The binder covers a largely helical surface of an HNH endonuclease, along with some adjoining loops. It is a nanobody, and its three variable loops, CDR1, CDR2 and CDR3, make the contacts. All structures and outcomes here are computed, and none has been checked by experiment.

Target sequence: MKLEVELIPRPCWNKNLRKLLKANRWNQISKSVREAANHKCEICNAECEKLEAHEQWAYDDENHVQSLKRVIAVCPDCHHVIHLGATQKRLGFKAYMEALEHYKKVNNYDDKKVKEEIEKASALYRKRSEFTDWSFNEESFEKNGILKTYFKNN

Starting nanobody: EVQLVESGGGLVQPGGSLRLSCAASGFTFIGPDIAWFRQAPGKEREFVAESFLRTLFYYGASVVGRFTMSRDDSKNTVYLQMNSLRAEDTAVYYCAADVGIDDGYGQWYWGQGTLVTVSS

Folding the sequences together gives this model.
């Protein structure tokens, strides 16, 4: 599986499963995904005692529909690349530079290729962030075993 | 307390150059994405330049090729080098920091601005 920078469009911020689902239900999903991975990162295949749950999203850029693809278990190093913006802002410069080195290592990229891929991710983020009418594909939650009763206020 | 202070504005002739500085206190510039905006009297605020994800720089169409953004992490300062200045570049220039993340609240911090006047 390819390691990618995944920038969430600004209008979609604060709409991750941790925020949308009842806490016990998110914890169950996270635990189930991490246990099924059996201490192996689903992106880089590294052995890792403490994996983190990551939500992969798909975007229909014509209809402004956000769909849940899957929840996977990843090592912290991959997770820091995926959320490069948050890594930069929350974890600081050292963590940001370590994420770039991991990105190069996992994909066998040089510095030029890393910059190109970050530019692609940035372009998608900027274009998608122009729209304020993003909606969820509700069926995509059910396909991932996430029932309507799992959501807060249901 | 988070503060952004712009400096380096002033009066300059057309074709001239200025370098604006934006110094931060209360946080380091290493973390946030940093942008420059400007506002001329009676006009809406206009995007000028942005440093995004540290490695990417974006420029407004009216300034591309003339303005260059850079940073000095040791001084916690970003710069806007403005060359080939024109009368239409006359504005108050603002530095802004985007500290928002996708699992948090969007928050922008703004400086008070520095005036640039391009006039004969």
């Amino acid at each position: 599986m390819k390691l990618e920078v995944e920038l969430i469009p600004r209008p979609c911020w604060n709409k991750n499963l941790r925020k949308l689902l009842k806490a016990n239900r998110w914890n169950q999903i996270s635990k189930s995904v991490r246990e099924a991975a059996n201490h192996k990162c689903e992106i880089c295949n590294a052995e890792c005692e403490k994996l983190e749950a990551h939500e992969q999203w798909a975007y229909d850029d014509e209809n402004h529909v956000q769909s849940l693809k899957r929840v996977i278990a990843v090592c912290p190093d991959c997770h820091h690349v995926i959320h490069l913006g948050a890594t930069q802002k929350r974890l600081g410069f050292k963590a940001y530079m370590e994420a770039l080195e991991h990105y190069k290592k996992v994909n066998n990229y040089d510095d030029k290729k890393v910059k190109e891929e970050i530019e692609k991710a940035s372009a998608l983020y900027r274009k998608r962030s122009e729209f304020t009418d993003w909606s969820f594909n509700e069926e995509s939650f059910e396909k991932n075993g996430i029932l309507k009763t799992y959501f807060k206020n249901n | 307390e988070v503060q952004l202070v712009e400096s380096g504005g002033g009066l300059v002739q057309p074709g001239g150059s200025l370098r604006l500085s934006c110094a931060a206190s209360g946080f380091t510039f290493i973390g946030p994405d940093i942008a420059w905006f400007r506002q001329a009297p009676g006009k809406e605020r206009e995007f000028v330049a942005e440093s995004f994800l540290r490695t990417l720089f974006y420029y407004g169409a009216s300034v591309v090729g003339r303005f260059t953004m850079s940073r000095d992490d040791s001084k916690n300062t970003v710069y806007l080098q403005m060359n080939s200045l024109r009368a239409e570049d006359t504005a108050v220039y603002y530095c802004a920091a985007d500290v928002g993340i996708d699992d948090g609240y969007g928050q922008w911090y703004w400086g008070q601005g520095t005036l640039v006047t391009v006039s004969s």

Numbering runs sequentially along each chain, without an antibody numbering scheme. Changes are always in the binder, and each variant is built on and compared with the best design so far.

## Position 54

Binder R54, in CDR2, rests against target Q88, F93 and Y96. Would R54L outperform the starting design?

Yes, it is predicted to bind better, and it is carried forward. Leucine keeps the same partners, although binder L56 loses contact with target K115. This partly aromatic patch probably suits a nonpolar side chain that brings no charge to bury.

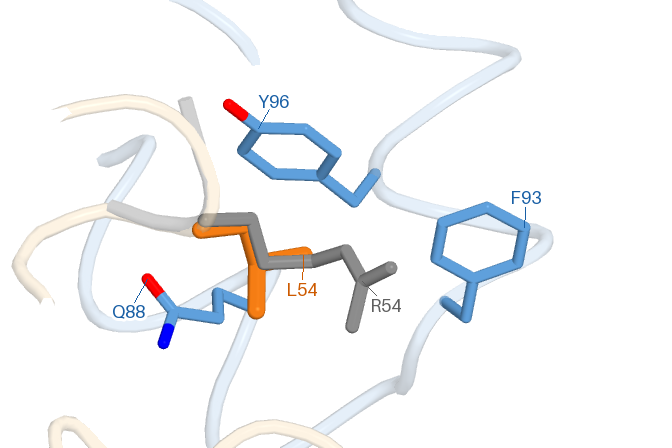
R54L beside target Q88, F93 and Y96, with the old side chain gray, the new one orange and target residues blue. Dashes in these pictures mark polar contacts in a single prediction; a bond that most other predictions lack is treated as absent in the text.

## Positions 29 and 58

In CDR1, F29 lies against target K89 and R90. In CDR2, Y58 hydrogen-bonds to target S122 and leans on R126. What do F29I and Y58W together do to engagement?

It probably becomes far weaker, so both are dropped. The variant has no reliably predicted binding arrangement. Tryptophan may fit poorly where tyrosine sat, but the two changes cannot be separated here.

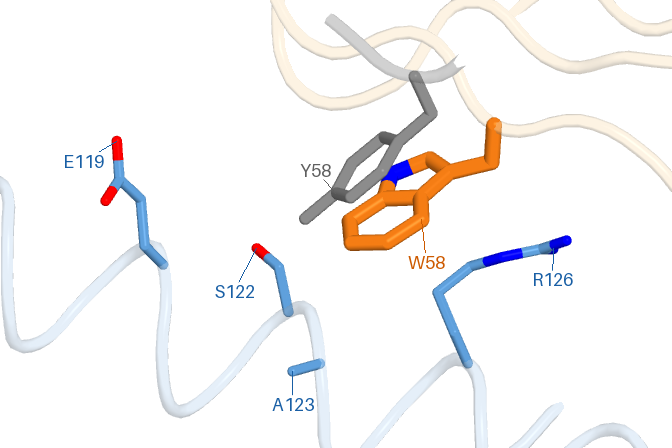
Y58W with target E119, S122, A123 and R126.

## Positions 29 and 102

F29 touches target K89 and R90, while D102, in CDR3, meets target I8 and W13 and pairs backbones with N14. Do F29K and D102W weaken or strengthen binding?

They are predicted to weaken it greatly and are discarded. No dependable placement emerges. Lysine near positive residues could be repelled, and tryptophan could crowd the backbone pairing.

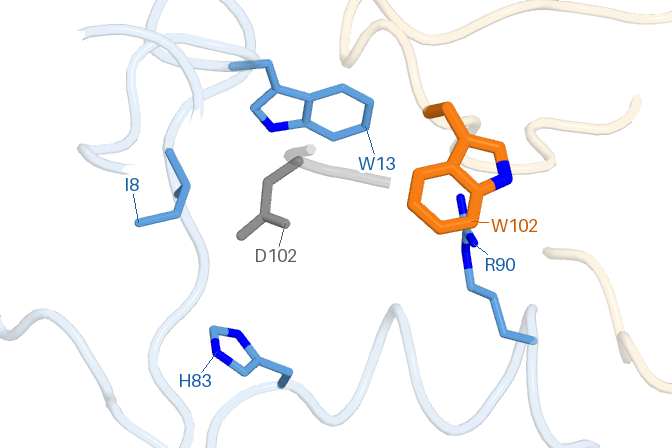
D102W laid onto the earlier design's pose, with target I8, W13, H83 and R90.

## Positions 103 and 104

In CDR3, the backbone of D103 hydrogen-bonds to target K19, and G104 grazes target N14. Is binding diminished with D103R and G104A?

Yes, predicted binding falls, and neither is kept. Alanine still only grazes target N14, but arginine comes close to target R90. Repulsion between these positive charges is a likely contributor.

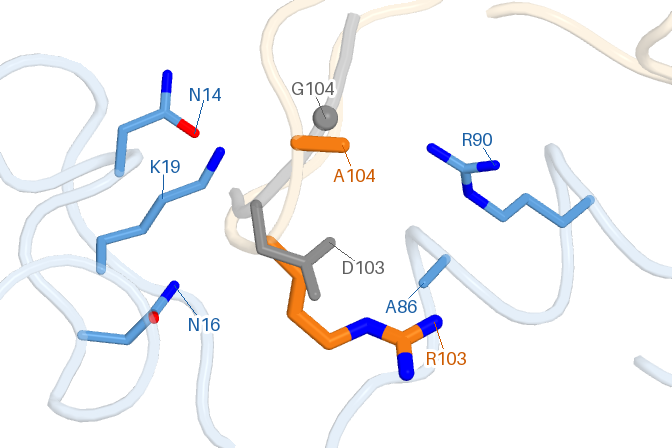
D103R and G104A with target N14, N16, K19, A86 and R90.

## Position 53

L53, in CDR2, hydrogen-bonds to target Y96 through its backbone. Does L53N at least match the best design so far?

No, it is predicted to fall far short, and leucine stays. The variant finds no convincing position on the target. Asparagine has the same backbone, so leucine's shape or nonpolar character probably matters, perhaps by supporting the loop.

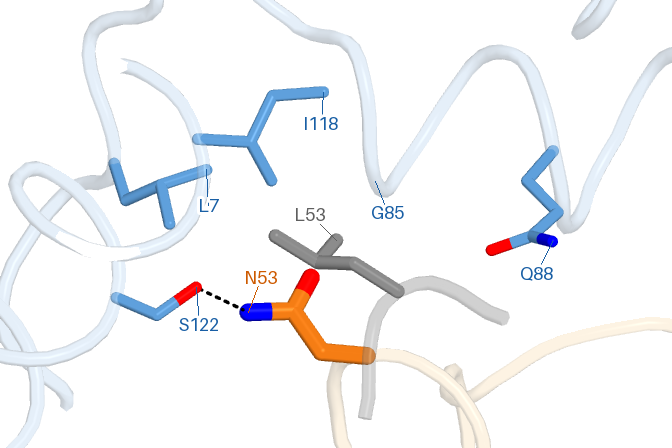
L53N with target L7, G85, Q88, I118 and S122.

## Positions 30, 31, 52 and 98

I30 skims target G92 and F93, and G31's backbone bonds to target Q88. F52 sits against target L7, S122 and Y125, while D98 forms salt bridges with target R10 and K89. Should I30E, G31A, F52L and D98F go into affinity maturation?

No, together they are expected to undermine binding. E30 takes over the bond to target Q88, and A31 touches target K89. L52 shifts to target Y125 and R126, and F98 lies on target R10 and W13. Binder D33 and E50 now pair with target R10, but losing aromatic packing and D98's salt bridges may outweigh that.

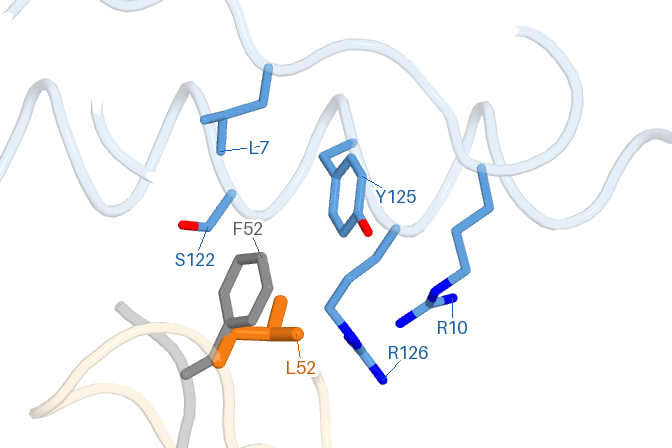
F52L with target L7, R10, S122, Y125 and R126.

## Positions 53 and 104

L53's backbone bonds to target Y96, and G104 brushes target N14. Would L53V with G104I outperform the best design so far?

No, it is predicted to do far worse and is set aside. Its placement is too uncertain to give contacts. Both new side chains branch next to the backbone, which could distort either loop.

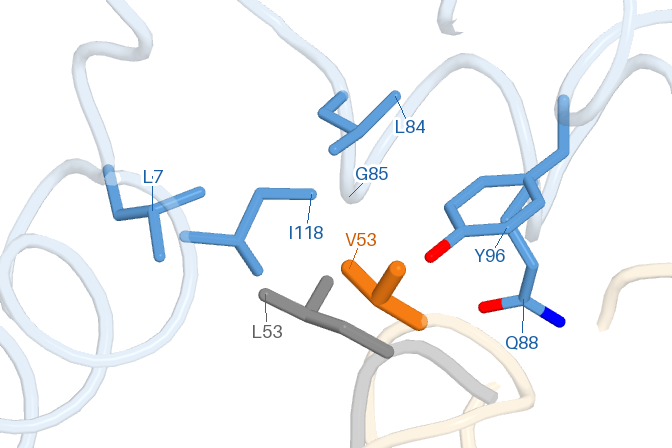
L53V with target L7, L84, G85, Q88, Y96 and I118.

## Positions 55 and 104

T55, in CDR2, lightly touches target Y96, K115 and I118, and G104 lightly touches target N14. How do T55F and G104S affect engagement?

It probably grows stronger, and both are carried forward. F55 only skims target Y96, and S104 skims target W13 and N14, while binder Y105 gains packing against target N14. These modest contacts do not clearly explain the gain.

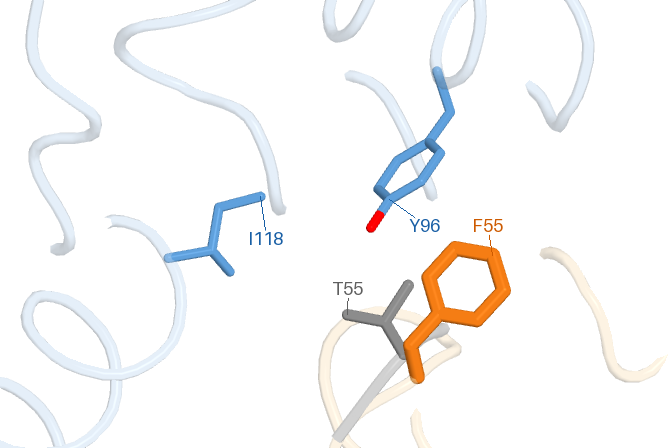
T55F with target Y96 and I118.

## Positions 52 and 102

F52 nestles against target L7, S122 and Y125. D102 contacts target I8, W13 and N14. Do F52V and D102E weaken or strengthen binding?

The prediction is much weaker binding, so the pair is rejected. E102 preserves aspartate's contacts, whereas V52 retains only a faint touch on target S122. Losing the ring is the likelier cause, despite new contacts from binder L53 to target L84 and Q88.

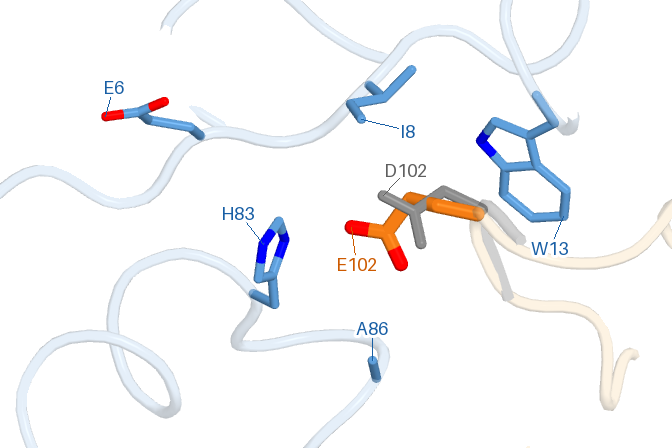
D102E with target E6, I8, W13, H83 and A86.

## Position 58

Y58 hydrogen-bonds to target S122 and rests on R126. Is binding diminished by Y58N?

Yes, predicted binding drops sharply, and tyrosine stays. Asparagine keeps both partners, but binder D33, G100 and I101 lose contacts with target Q88, K89 and A86, respectively, as others form. The shorter side chain may make the whole binder sit differently.

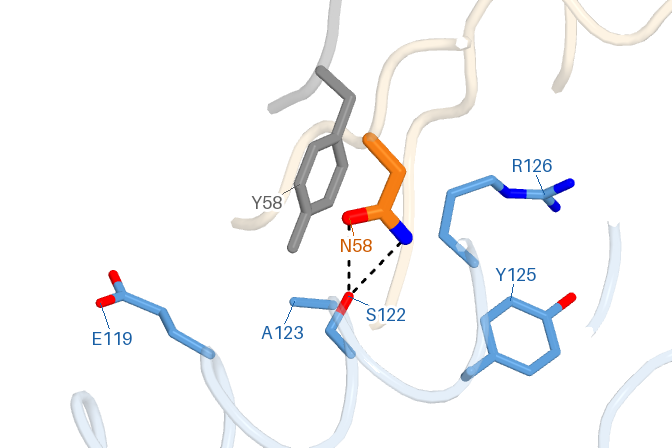
Y58N with target E119, S122, A123, Y125 and R126.

## Positions 52 and 99

F52 contacts target L7, S122 and Y125, and V99, in CDR3, grazes target K89. Is a variant with F52Y and V99K at least as good as the best design so far?

No, it is predicted to be much poorer and is dropped. Both positions keep their partners, but binder I30 loses target F93 and binder D33 loses its bond to target Q88. The added hydroxyl may fit badly, or the lysine may be repelled by target K89.

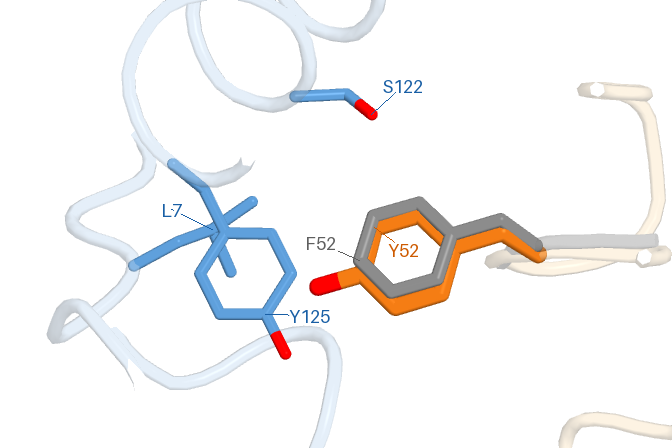
F52Y with target L7, S122 and Y125.

## Positions 31, 101, 105 and 106

G31's backbone bonds to target Q88. In CDR3, I101 lies against target A86, K89 and R90, Y105 rests on target N14, and G106 has no lasting contact. Should G31S, I101D, Y105T and G106P advance?

Yes, they are predicted to boost binding, and all are kept. S31 retains the backbone bond, D101 forms a salt bridge with target R90, T105 hydrogen-bonds to target N14, and P106 settles against target R10 and W13. Charge pairing and a stiffer loop may both help, though no single change can be credited.

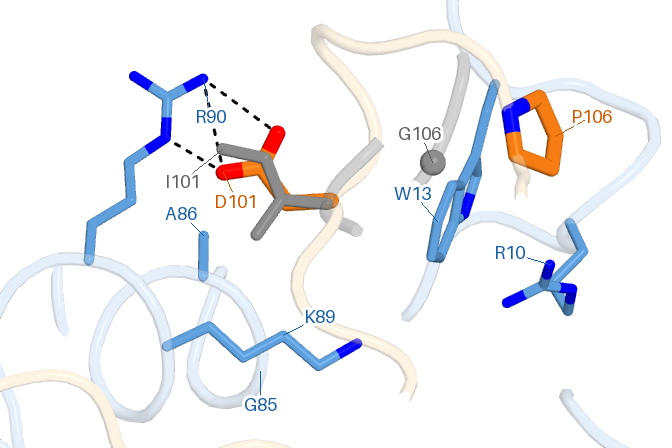
I101D and G106P with target R10, W13, G85, A86, K89 and R90.

## Positions 32 and 102

P32, in CDR1, brushes target Q88 and K89, and D102 meets target I8, W13 and N14. Would P32Y with D102E outperform the best design so far?

Yes, the pair is predicted to bind better and is adopted. Y32 leans on target K89, and E102 keeps aspartate's contacts while adding a hydrogen bond to target H83, plausibly through its longer reach. The bond to target Q88 passes from binder S31 to I30. This outcome also points toward F52V as the earlier liability.

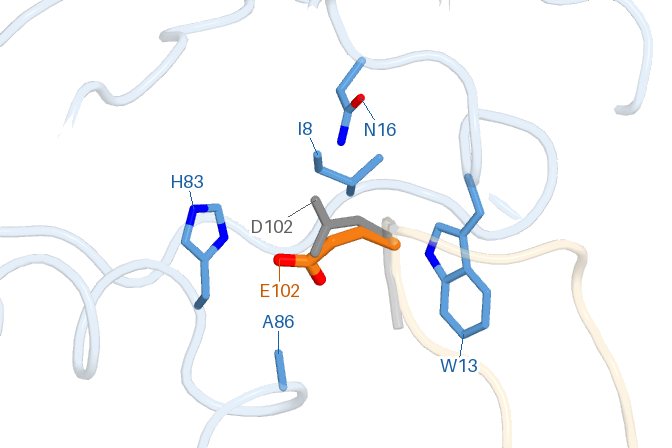
D102E with target I8, W13, N16, H83 and A86.

## Position 58 again

Y58 still bonds to target S122 and rests on R126. What does Y58H do to engagement?

It probably weakens it, so tyrosine remains. Histidine keeps both contacts, and binder S31 and D33 even gain interactions with target Q88 and K89. The contacts leave the loss unexplained, though tyrosine may simply fit more closely.

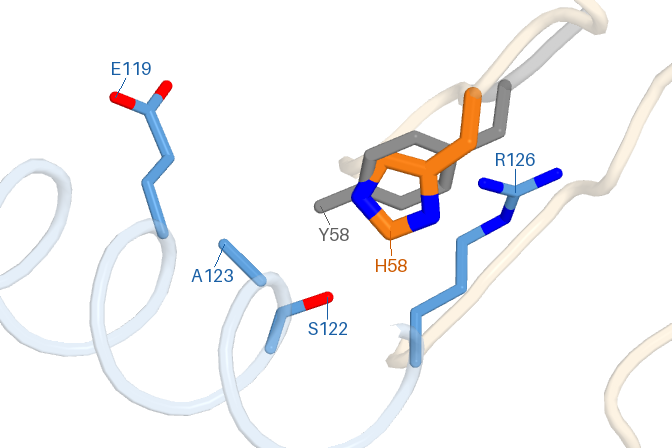
Y58H with target E119, S122, A123 and R126.

## Positions 29 and 30

F29 now has no steady target contact. I30 touches target F93 and bonds to Q88 through its backbone. Do F29I and I30L weaken or strengthen binding?

They strengthen predicted binding and are carried forward. The contacts are unchanged, so any benefit may lie in CDR1's shape. F29I is thus acceptable here, although its earlier pairing with Y58W fared badly.

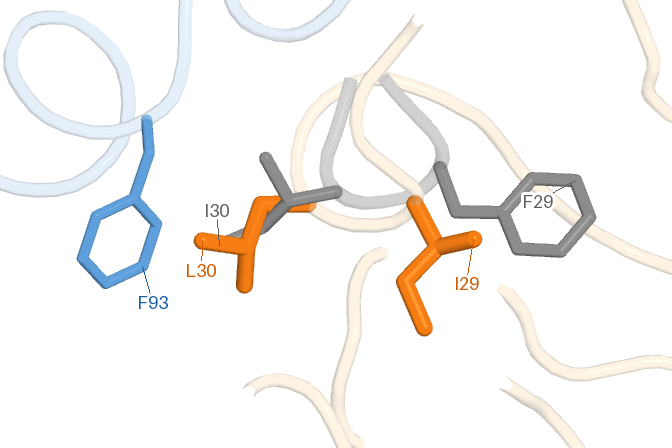
I30L and F29I with target F93.

## Positions 101 and 103

D101 and D103 both form salt bridges with target R90, and D103 also hydrogen-bonds to target N16 and K19. Is binding diminished with D101T and D103E?

No, it is predicted to hold about steady, and the best design so far stands. T101 lies against target A86, K89 and R90, while E103 keeps the hydrogen bonds and touches target R90. Packing may compensate for the lost salt bridges.

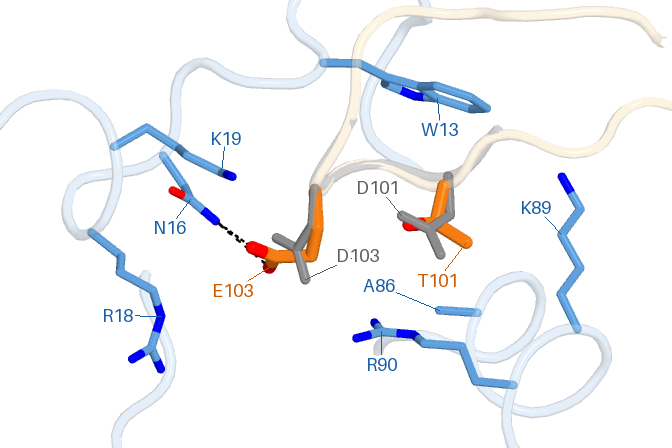
D103E and D101T with target W13, N16, R18, K19, A86, K89 and R90.

## Positions 56 and 102

L56, in CDR2, rests on target I118 and E119. E102 touches target I8 and W13 and hydrogen-bonds to N14 and H83. Can L56H with E102L match the best design so far?

No, it is predicted to fall far short and is discarded. H56 adds target K115, but binder F55 loses target K115 and I118. L102 lies against target W13, A86 and R90, without either hydrogen bond. Losing that anchor probably contributes, though histidine may share the blame.

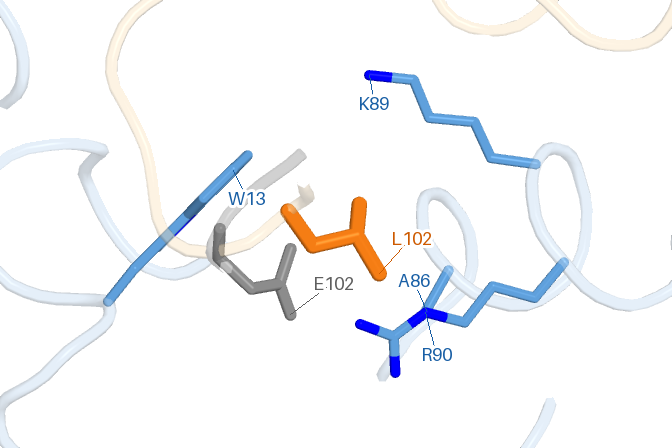
E102L with target W13, A86, K89 and R90, the old binder laid onto the new pose.

## Positions 101 and 105

D101 pairs with target R90, and T105 now only grazes target W13 and N14. Should D101Y and T105I go into affinity maturation?

They are optional, since predicted binding is about the same, and they are not adopted. Y101 lies against target A86, K89 and R90, and I105 against target N14. Packing again seems able to replace a salt bridge.

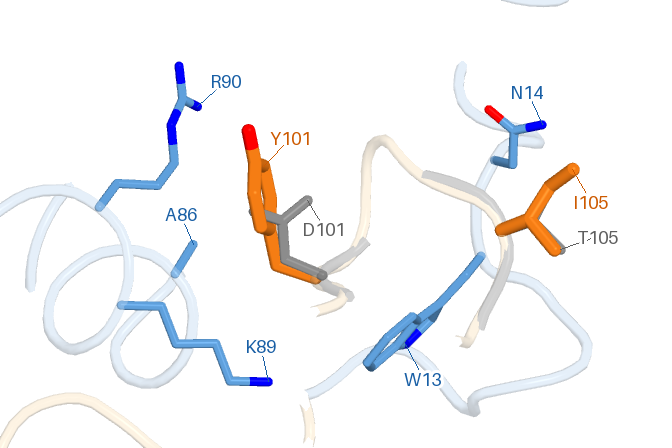
D101Y and T105I with target W13, N14, A86, K89 and R90.

## The final design

The overall best is the variant that introduces F29I and I30L. It is predicted to bind far better than the start, with a confidently modelled interface.

Final nanobody: EVQLVESGGGLVQPGGSLRLSCAASGFTILSYDIAWFRQAPGKEREFVAESFLLFLFYYGASVVGRFTMSRDDSKNTVYLQMNSLRAEDTAVYYCAADVGDEDSTPQWYWGQGTLVTVSS

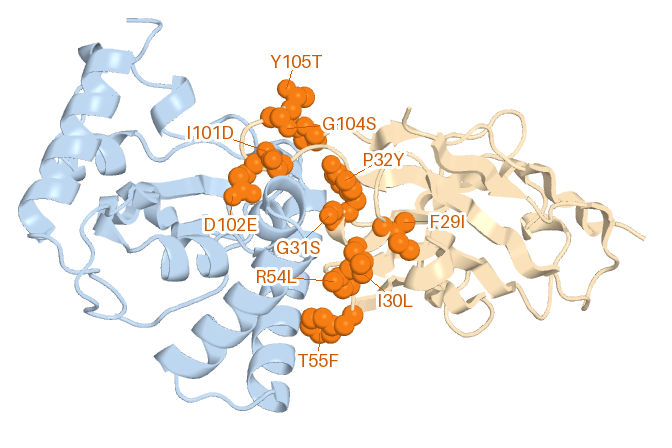
The whole final complex, with the target pale blue, the binder pale orange and side chains that differ from the start as orange spheres.

In CDR2, the predictions favor nonpolar and aromatic side chains: F52 against target L7, S122 and Y125, leucine at 53, L54 against target F93 and Y96, and F55 and L56 around target I118. Tyrosine is preferred at 58, beside target S122 and R126. In CDR1, L30 and Y32 cover target F93 and K89.

In CDR3, they favor acidic and hydrogen-bonding groups: D98 facing target R10 and K89, E102 reaching target H83 while pairing backbones with N14, and an acid at 103 near target N16, K19 and R90. Position 104 accepts a small serine, P106 adds packing against target W13, and positions 101 and 105 tolerate varied side chains.

The predictions argue most directly against replacing Y58 or putting asparagine at 53. With less certainty, because the changes come in combinations, they also discourage replacing F52, putting large hydrophobic residues at 102, and adding positive charge near target K89 and R90.